The target is the UPF0587 protein v1g245604 from Schistocerca, possibly a single domain of it: MVRFSVYVKAETENVETLFFNPDEYVWNIMVKCANCKEVYDNWQTLCKSVTKPLRVGRGYVHYSSKCKFCKMENSIIIMEDSMKPYDGNRNDFQPIATFECRGIELMGIRPGGGWIVTTKRNNSTFTDINLDEDYVEYNEEGVLSILDFECQVRRS

The starting binder is a helical miniprotein of 85 residues: GQEEERRERRRQLRRQLVRMIIKQFEKVAKKASPKQRKKALQKLKEYMKQARFVYKVPDAKDAIKYVKERFEKAQREFEELLQQQ

Backbone model:
């Protein structure tokens, strides 16, 4: 069992916080089998609200698969207490989630859609933001921007 | 290595370009009518998307030239929007 934490950093303007709805956000992850080290061909998805029963034993996971090369089964649990908003007042990598992985390694993430920003100036909320690309808006608060969104995976 | 350093330099060039275009957009947006502002914002989004081409430019001097030309084009187009009714 290995834990991986996702850190993010972005260059922002007028952003107080950047987050998502933890129950609905779809994580897009790149993974590698921990046994045979083969990287999966496609992005994998998981969501806190979608659980799968363990094939052996009791409990639920948020992701499970079987390596197509070595046939070992694996699973991922999103650690619910670990999901935190990004603080737009800082300019550094900040942890936003931790995953507990069995038989599989988290290699990277893609932010995708579903992001929610709260602005500094008026505490306004903008929703359904896709951070695969730079984001910009303009209104009475001036420019709102989220640029160069970066994700890092760190083994913990 | 050298590929990672090259990619980082392109990232900095793109950041610089995007920051300059946003700043020029702001200057124009403050003077613009609501209709002009909407058009300018759409143009801004297009320029930001186009700025990613700097990663595909192999030569450093050409990448710098690309950034300069894209900014000058964006600046002219934003100013032209103010002259349209």
């Amino acid at each position: 069992m290995v834990r991986f934490s996702v850190y993010v950093k972005a260059e922002t303007e007028n952003v107080e916080t950047l987050f998502f709805n933890p129950d609905e956000y779809v994580w897009n992850i790149m993974v590698k089998c921990a046994n045979c080290k083969e990287v999966y061909d496609n992005w994998q998805t998981l969501c806190k609200s979608v659980t799968k029963p363990l094939r052996v034993g009791r409990g639920y996971v948020h992701y499970s698969s079987k390596c197509k090369f070595c046939k070992m089964e694996n699973s991922i649990i999103i650690m619910e207490d670990s999901m935190k908003p990004y603080d737009g007042n800082r300019n550094d990598f900040q942890p936003i989630a931790t995953f507990e992985c069995r038989g599989i390694e988290l290699m990277g993430i893609r932010p995708g859609g579903g992001w929610i920003v709260t602005t500094k100036r008026n505490n306004s909320t903008f929703t359904d933001i896709n951070l695969d690309e730079d984001y910009v808006e303009y209104n009475e608060e001036g420019v709102l921007s989220i640029l160069d969104f970066e994700c890092q995976v760190r083994r913990s | 290595g050298q590929e990672e350093e090259r990619r980082e330099r392109r990232r900095q060039l793109r950041r610089q370009l995007v920051r300059m275009i946003i700043k020029q957009f702001e200057k124009v947006a403050k003077k613009a009518s609501p209709k002009q502002r909407k058009k300018a914002l759409q143009k801004l989004k297009e320029y930001m998307k186009q700025a990613r081409f700097v990663y595909k430019v192999p030569d450093a001097k050409d990448a710098i030239k690309y950034v300069k030309e894209r900014f000058e084009k964006a600046q002219r187009e934003f100013e032209e929007l103010l002259q349209q009714q």

The site lies mostly on the target's strands. V136, Y138, V143 and L147 offer a hydrophobic surface, with S145 among them. The rest is acidic: E11, E137 and E150 in strands, and E133, D134 and D148 in loops. From the binder's first helix, R11, R14, R15 and R19 form salt bridges to this acidic border, while V18, I22, F25, E26 and A29 lie against the hydrophobic surface. From its second helix, R37, L41, L44, K45 and M48 meet the stretch from target D134 to Y138.

All structures and changes in binding described here are computed, and none is measured. Each variant is built on the best design so far, called the reference, and compared with it. Mutations always refer to the binder.

R37Y+L44Y is predicted to loosen the binder's hold on the target. Both positions are on the second helix. R37 rests against target Y138, and the new tyrosine adds a hydrogen bond to that residue's backbone. Y44 keeps the leucine's contact with target V136, extends to V143 and hydrogen-bonds to S145. However, the binder shifts, and although new contacts form elsewhere, R11 loses target E150 and R14 loses D134 and D148. Local gains from larger side chains may be paid for at the other end of the interface.

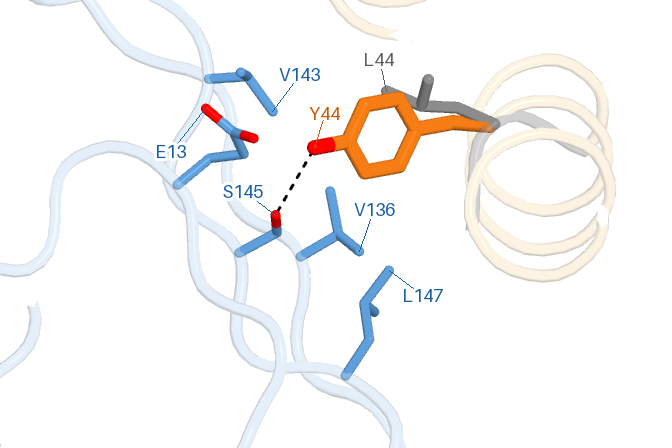
L44Y near target V136, V143 and S145, with the old binder laid onto the new pose, the old side chain in gray, the new one in orange and target residues in blue. Here and below, any dashes link polar atoms that lie close in one sampled model; the discussion ignores those that don't recur across predictions.

The R15K+A29P variant is predicted to bind far less tightly than the reference. On the first helix, R15 bridges target E11 and D148, whereas lysine, with its more compact charged group, engages only E11. A29 touches target Y138, and proline loses that contact. Proline also lacks the backbone hydrogen that a helix relies on, so it may disturb the fold. The binder's K45 loses its salt bridge to target E137 as well.

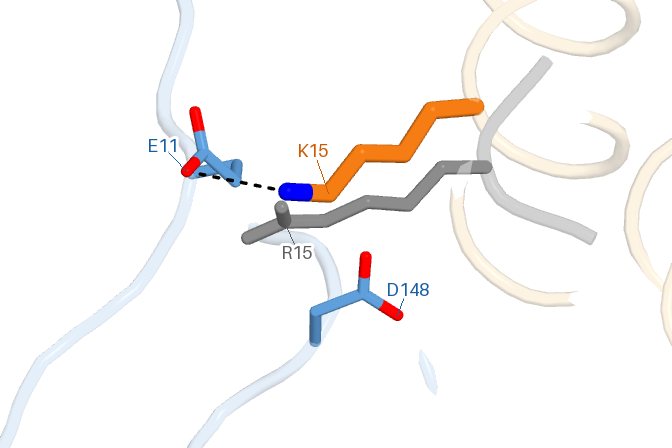
R15K beside target E11 and D148.

With R15K+F25L, the predicted affinity falls. K15 again keeps target E11 and gives up D148. Further along the first helix, F25 spans target Y138 and V143, but the smaller leucine reaches only Y138. The salt bridges from binder R19 and K45 also go. Each mutation reduces what its side chain covers, and either could account for the loss.

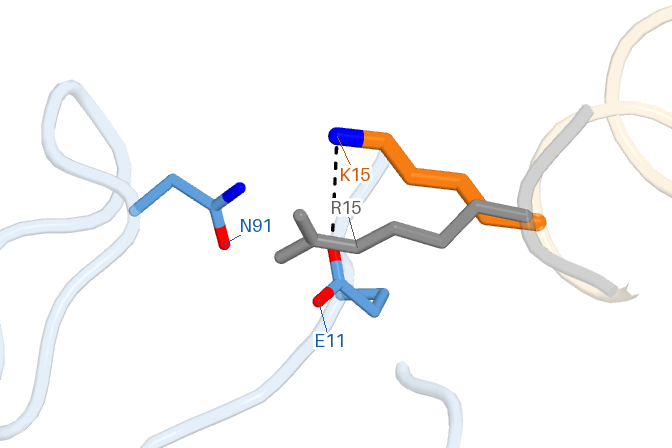
R15K with target E11 and N91, the old binder laid onto the new pose.

The computed change in binding for R19Y+F25Y is a large decrease. The variant has no reliable bound arrangement, so its contacts cannot be read. Chemically, it removes the charge that pairs R19 with target E11 and adds a hydroxyl to the ring lying on Y138 and V143. Burying a hydroxyl without a partner is usually costly.

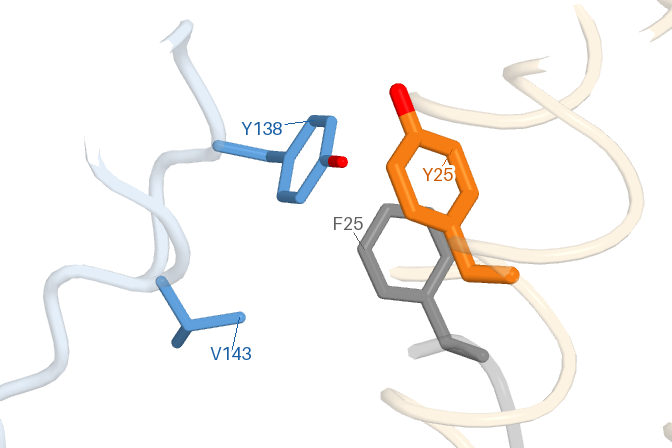
F25Y with target Y138 and V143.

R19I+F25Y leaves the predicted hold far looser, and again the model cannot place the binder with confidence. It is tempting to blame the shared F25Y, but both variants also remove the arginine at position 19, so the two explanations remain entangled.

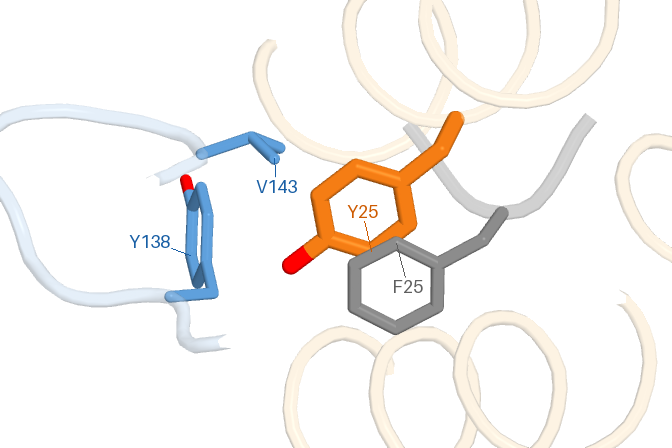
F25Y next to target Y138 and V143.

The L41F+M48V variant is predicted to bind far more tightly and becomes the reference. On the second helix, L41 touches only target E137, while phenylalanine lies across V136, E137 and Y138. At position 48, methionine contacts target D134 and V136, and the shorter valine contacts V136 and L147. Better coverage of the hydrophobic surface is a plausible cause, though the credit belongs to the pair.

The binder also moves. Its R7 gains a salt bridge to target E150, R15 lets go of D148, and R19 trades E11 for E13. These are the contacts that the next variant starts from.

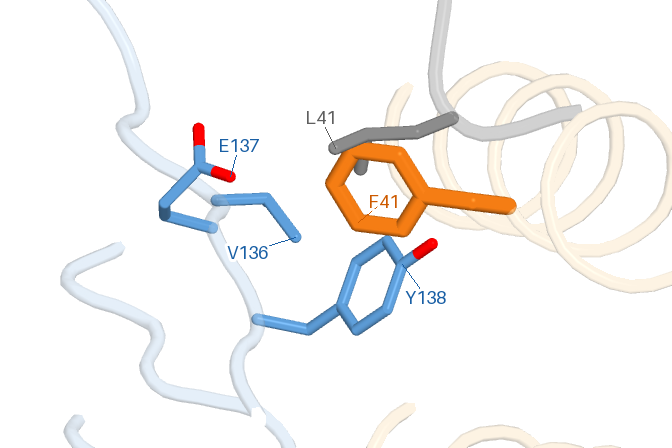
L41F with target V136, E137 and Y138.

With R7K+E26I, the modelled affinity drops. K7, near the start of the first helix, preserves the salt bridge to target E150. In the reference, E26 touches target V143, hydrogen-bonds to its backbone and pairs with R121. Isoleucine retains only the nonpolar contact. This points to position 26 as the likelier source of the loss: a residue beside a hydrophobic patch can still be doing polar work.

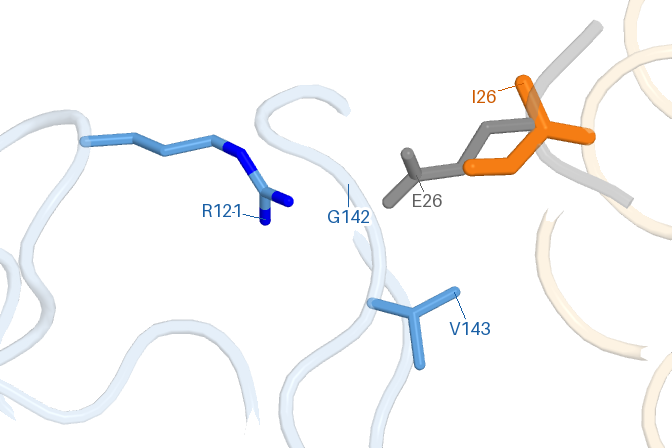
E26I near target R121, G142 and V143.

For R14W+R19E, the prediction is a large decrease in binding. R14 forms salt bridges with target D134 and D148. Tryptophan lies against E11, L147 and D148 but cannot pair with their acidic groups. R19E reverses a charge that faces target E13, and the glutamate finds no lasting partner. Together, the mutations strip positive charge from a helix that faces acids, and the large ring apparently cannot compensate.

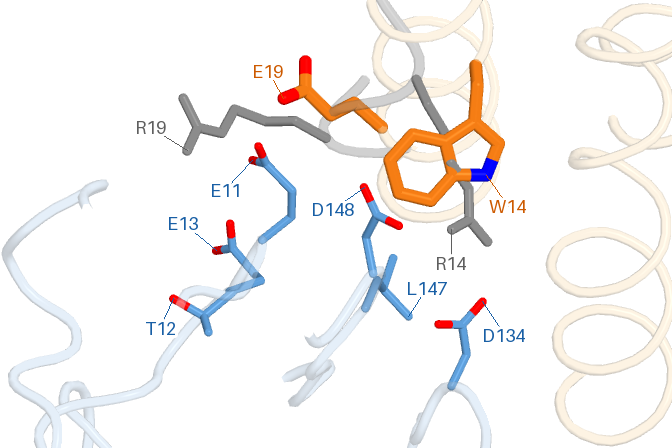
R14W and R19E among target E11, T12, E13, D134, L147 and D148.

R7E+R19F weakens the predicted grip on the target. Glutamate at position 7 abandons target E150, as expected for like charges. F19 still touches target E13, but without the arginine's salt bridge. The binder's R11 also loses its hydrogen bond to the backbone of target D148. Here too, lost charge pairing is a reasonable explanation.

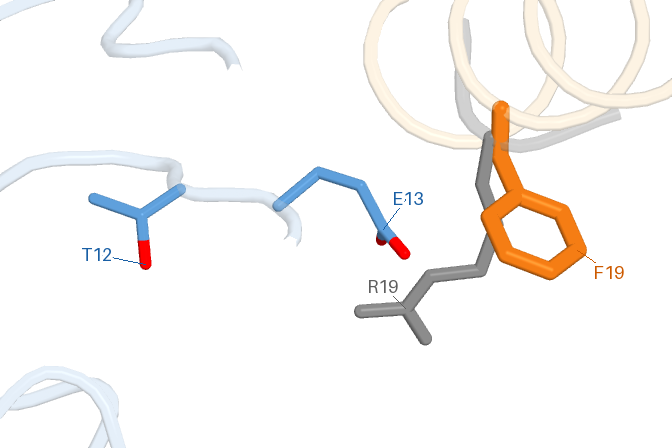
R19F beside target T12 and E13.

The R14G+I22A variant is expected to bind less tightly than the reference. Glycine has no side chain to offer target D134, L147 or D148, and it tends to destabilize helices. A22 still touches target V143 but no longer reaches E13 as isoleucine does. Binder R7 and R11 lose contacts too, suggesting that the effect spreads along the first helix.

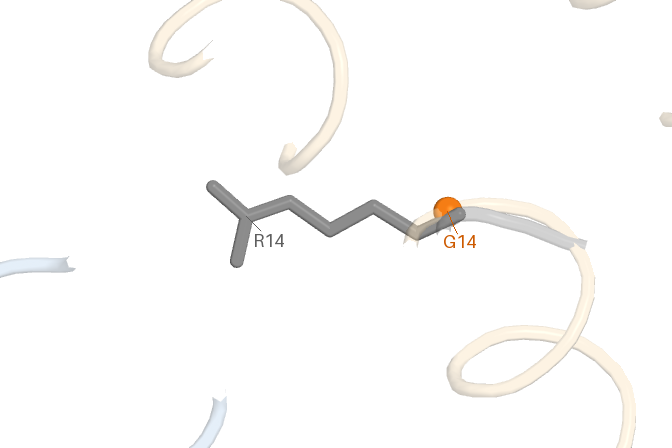
R14G, with the old binder laid onto the new pose and no target residue near enough to draw.

With R7E+R14A, the computed affinity falls steeply. Neither new residue keeps a stable contact, so the salt bridges from these positions to target E150, D134 and D148 disappear, and binder R11 also parts from target E11. Alanine suits a helix well, which makes missing charge a likelier explanation than a damaged fold.

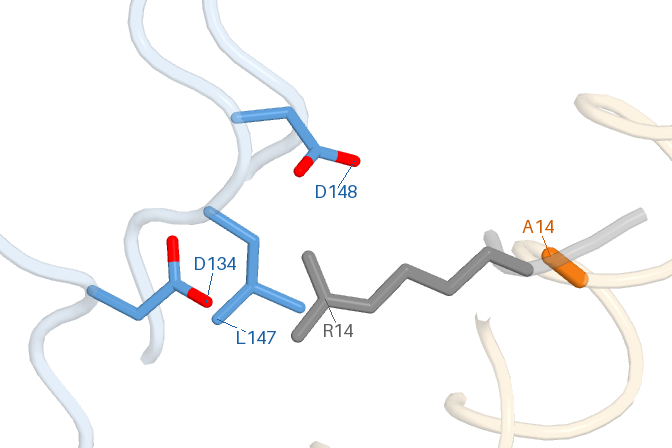
R14A with target D134, L147 and D148.

R11Y+R14K produces essentially no change in predicted binding, and the reference stays. R11 pairs with target E11 and E150 and hydrogen-bonds to the backbone of D148, whereas tyrosine only grazes D148. K14 loses the arginine's packing but keeps its salt bridges to target D134 and D148. Meanwhile, binder R15 moves from target E11 to D148, R19 returns from E13 to E11, and R7 releases E150. The charged network seems able to rearrange, perhaps offsetting what position 11 gives up.

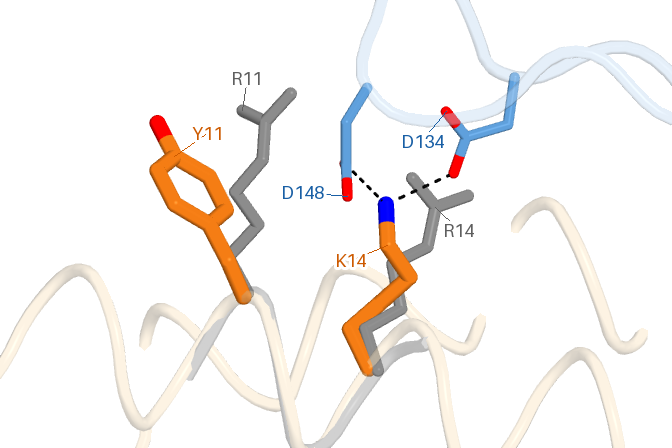
R11Y and R14K near target D134 and D148, the old binder laid onto the new pose.

R14K+V18I tightens the predicted hold, and this variant becomes the reference. K14 again bridges target D134 and D148. One helical turn away, I18 contacts target L147 just as valine does, and its extra carbon may fill the space better. The binder shifts, with R15 regaining D148, R19 regaining E11 and R7 leaving E150. Similar exchanges occur in R11Y+R14K without a net gain, so they do not settle the cause, and neither mutation is tested alone.

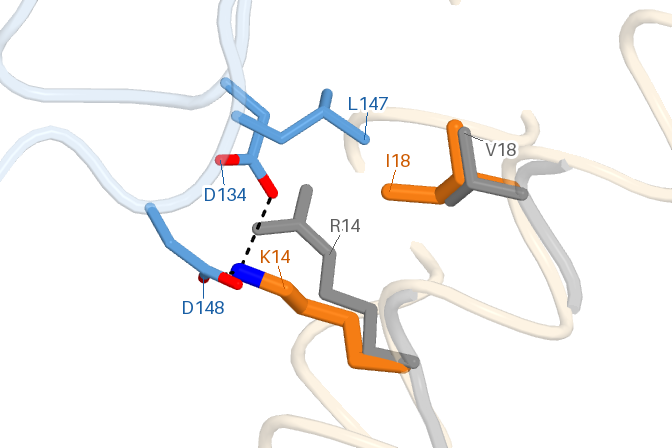
R14K and V18I with target D134, L147 and D148, the old binder laid onto the new pose.

The R11K+Q24V variant is predicted to bind about as tightly as the reference, and is not kept. K11 reproduces the arginine's contact with target D148 and its salt bridge to E150. Position 24, also on the first helix, makes no persistent contact as either glutamine or valine. The interface is thus largely preserved.

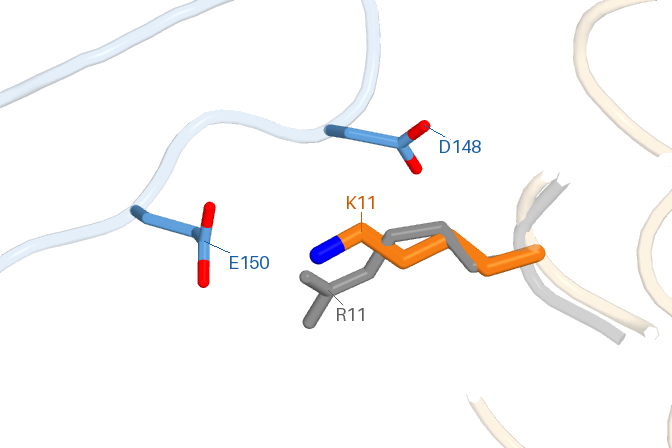
R11K beside target D148 and E150.

With R37K+E79Q, the modelled affinity stays about where it is, as does the reference. R37 now only brushes target Y138, and lysine does the same. Position 79, on the third helix, does not engage the target before or after. Conservative changes at such peripheral positions have little to disturb.

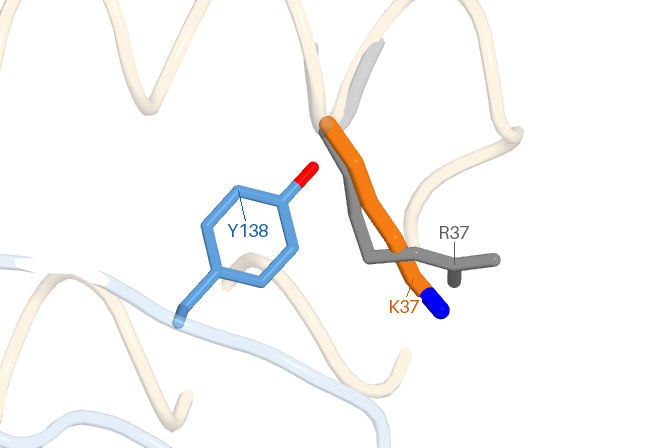
R37K near target Y138.

The computed change in binding for Q50E+F53G is negligible, so it is not carried forward. Both positions are on the second helix, and neither holds onto the target in either form. The neighboring R52 loses a salt bridge to target E133 at no evident cost. Replacing phenylalanine with glycine could still affect the binder's own stability, which this comparison does not establish.

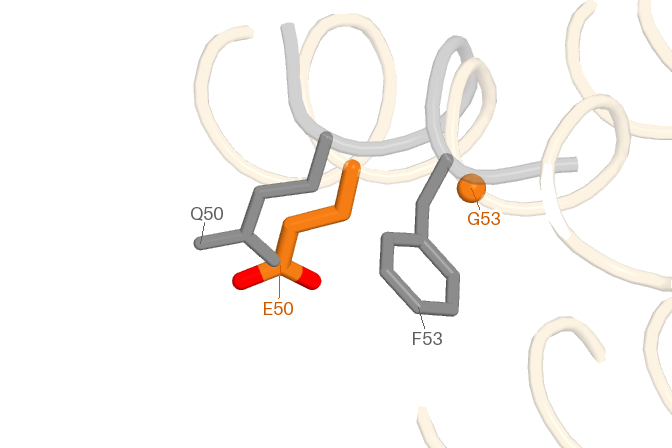
Q50E and F53G, with no target residue close enough to show.

The best design carries R14K+V18I+L41F+M48V and is predicted to bind far more tightly than the starting binder, with a confidently modelled interface. Its sequence is: GQEEERRERRRQLKRQLIRMIIKQFEKVAKKASPKQRKKAFQKLKEYVKQARFVYKVPDAKDAIKYVKERFEKAQREFEELLQQQ

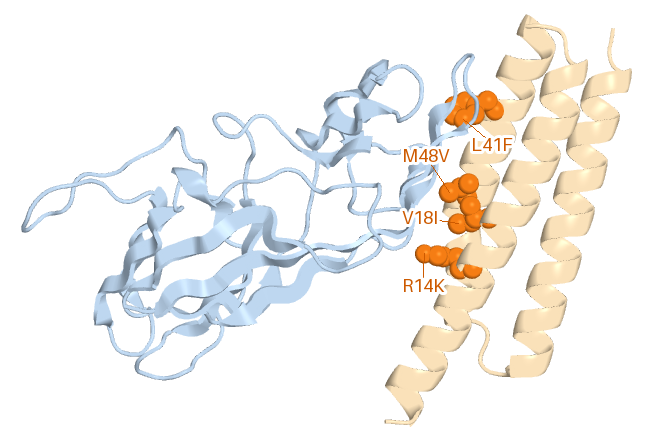
The whole final complex, with the target in pale blue, the binder in pale orange and the side chains that differ from the start as orange spheres.

For this target, the predictions favor a well-fitted hydrophobic center with positive charges along its border. On the binder's second helix, F41 covers target V136, E137 and Y138, with the aliphatic L44 and V48 also on V136. On the first helix, I18 meets target L147, I22 meets V143, and F25 spans Y138 and V143. Glutamate appears to suit position 26, where the target offers polar partners beside V143.

Along the border, the predictions favor lysine or arginine at binder position 14, facing target D134 and D148, and arginine at 15 and 19, facing D148 and E11. Position 11 is more tolerant, and the salt bridges from binder R7 and R52 appear dispensable. The changes to avoid are removing the positive charge at 14 or 19, placing acids opposite the target's acids, shrinking I22 or F25, putting proline in the first helix, and introducing tyrosine at 25 or 44. Because every variant pairs two mutations, each of these preferences is an inference from the pattern of predictions.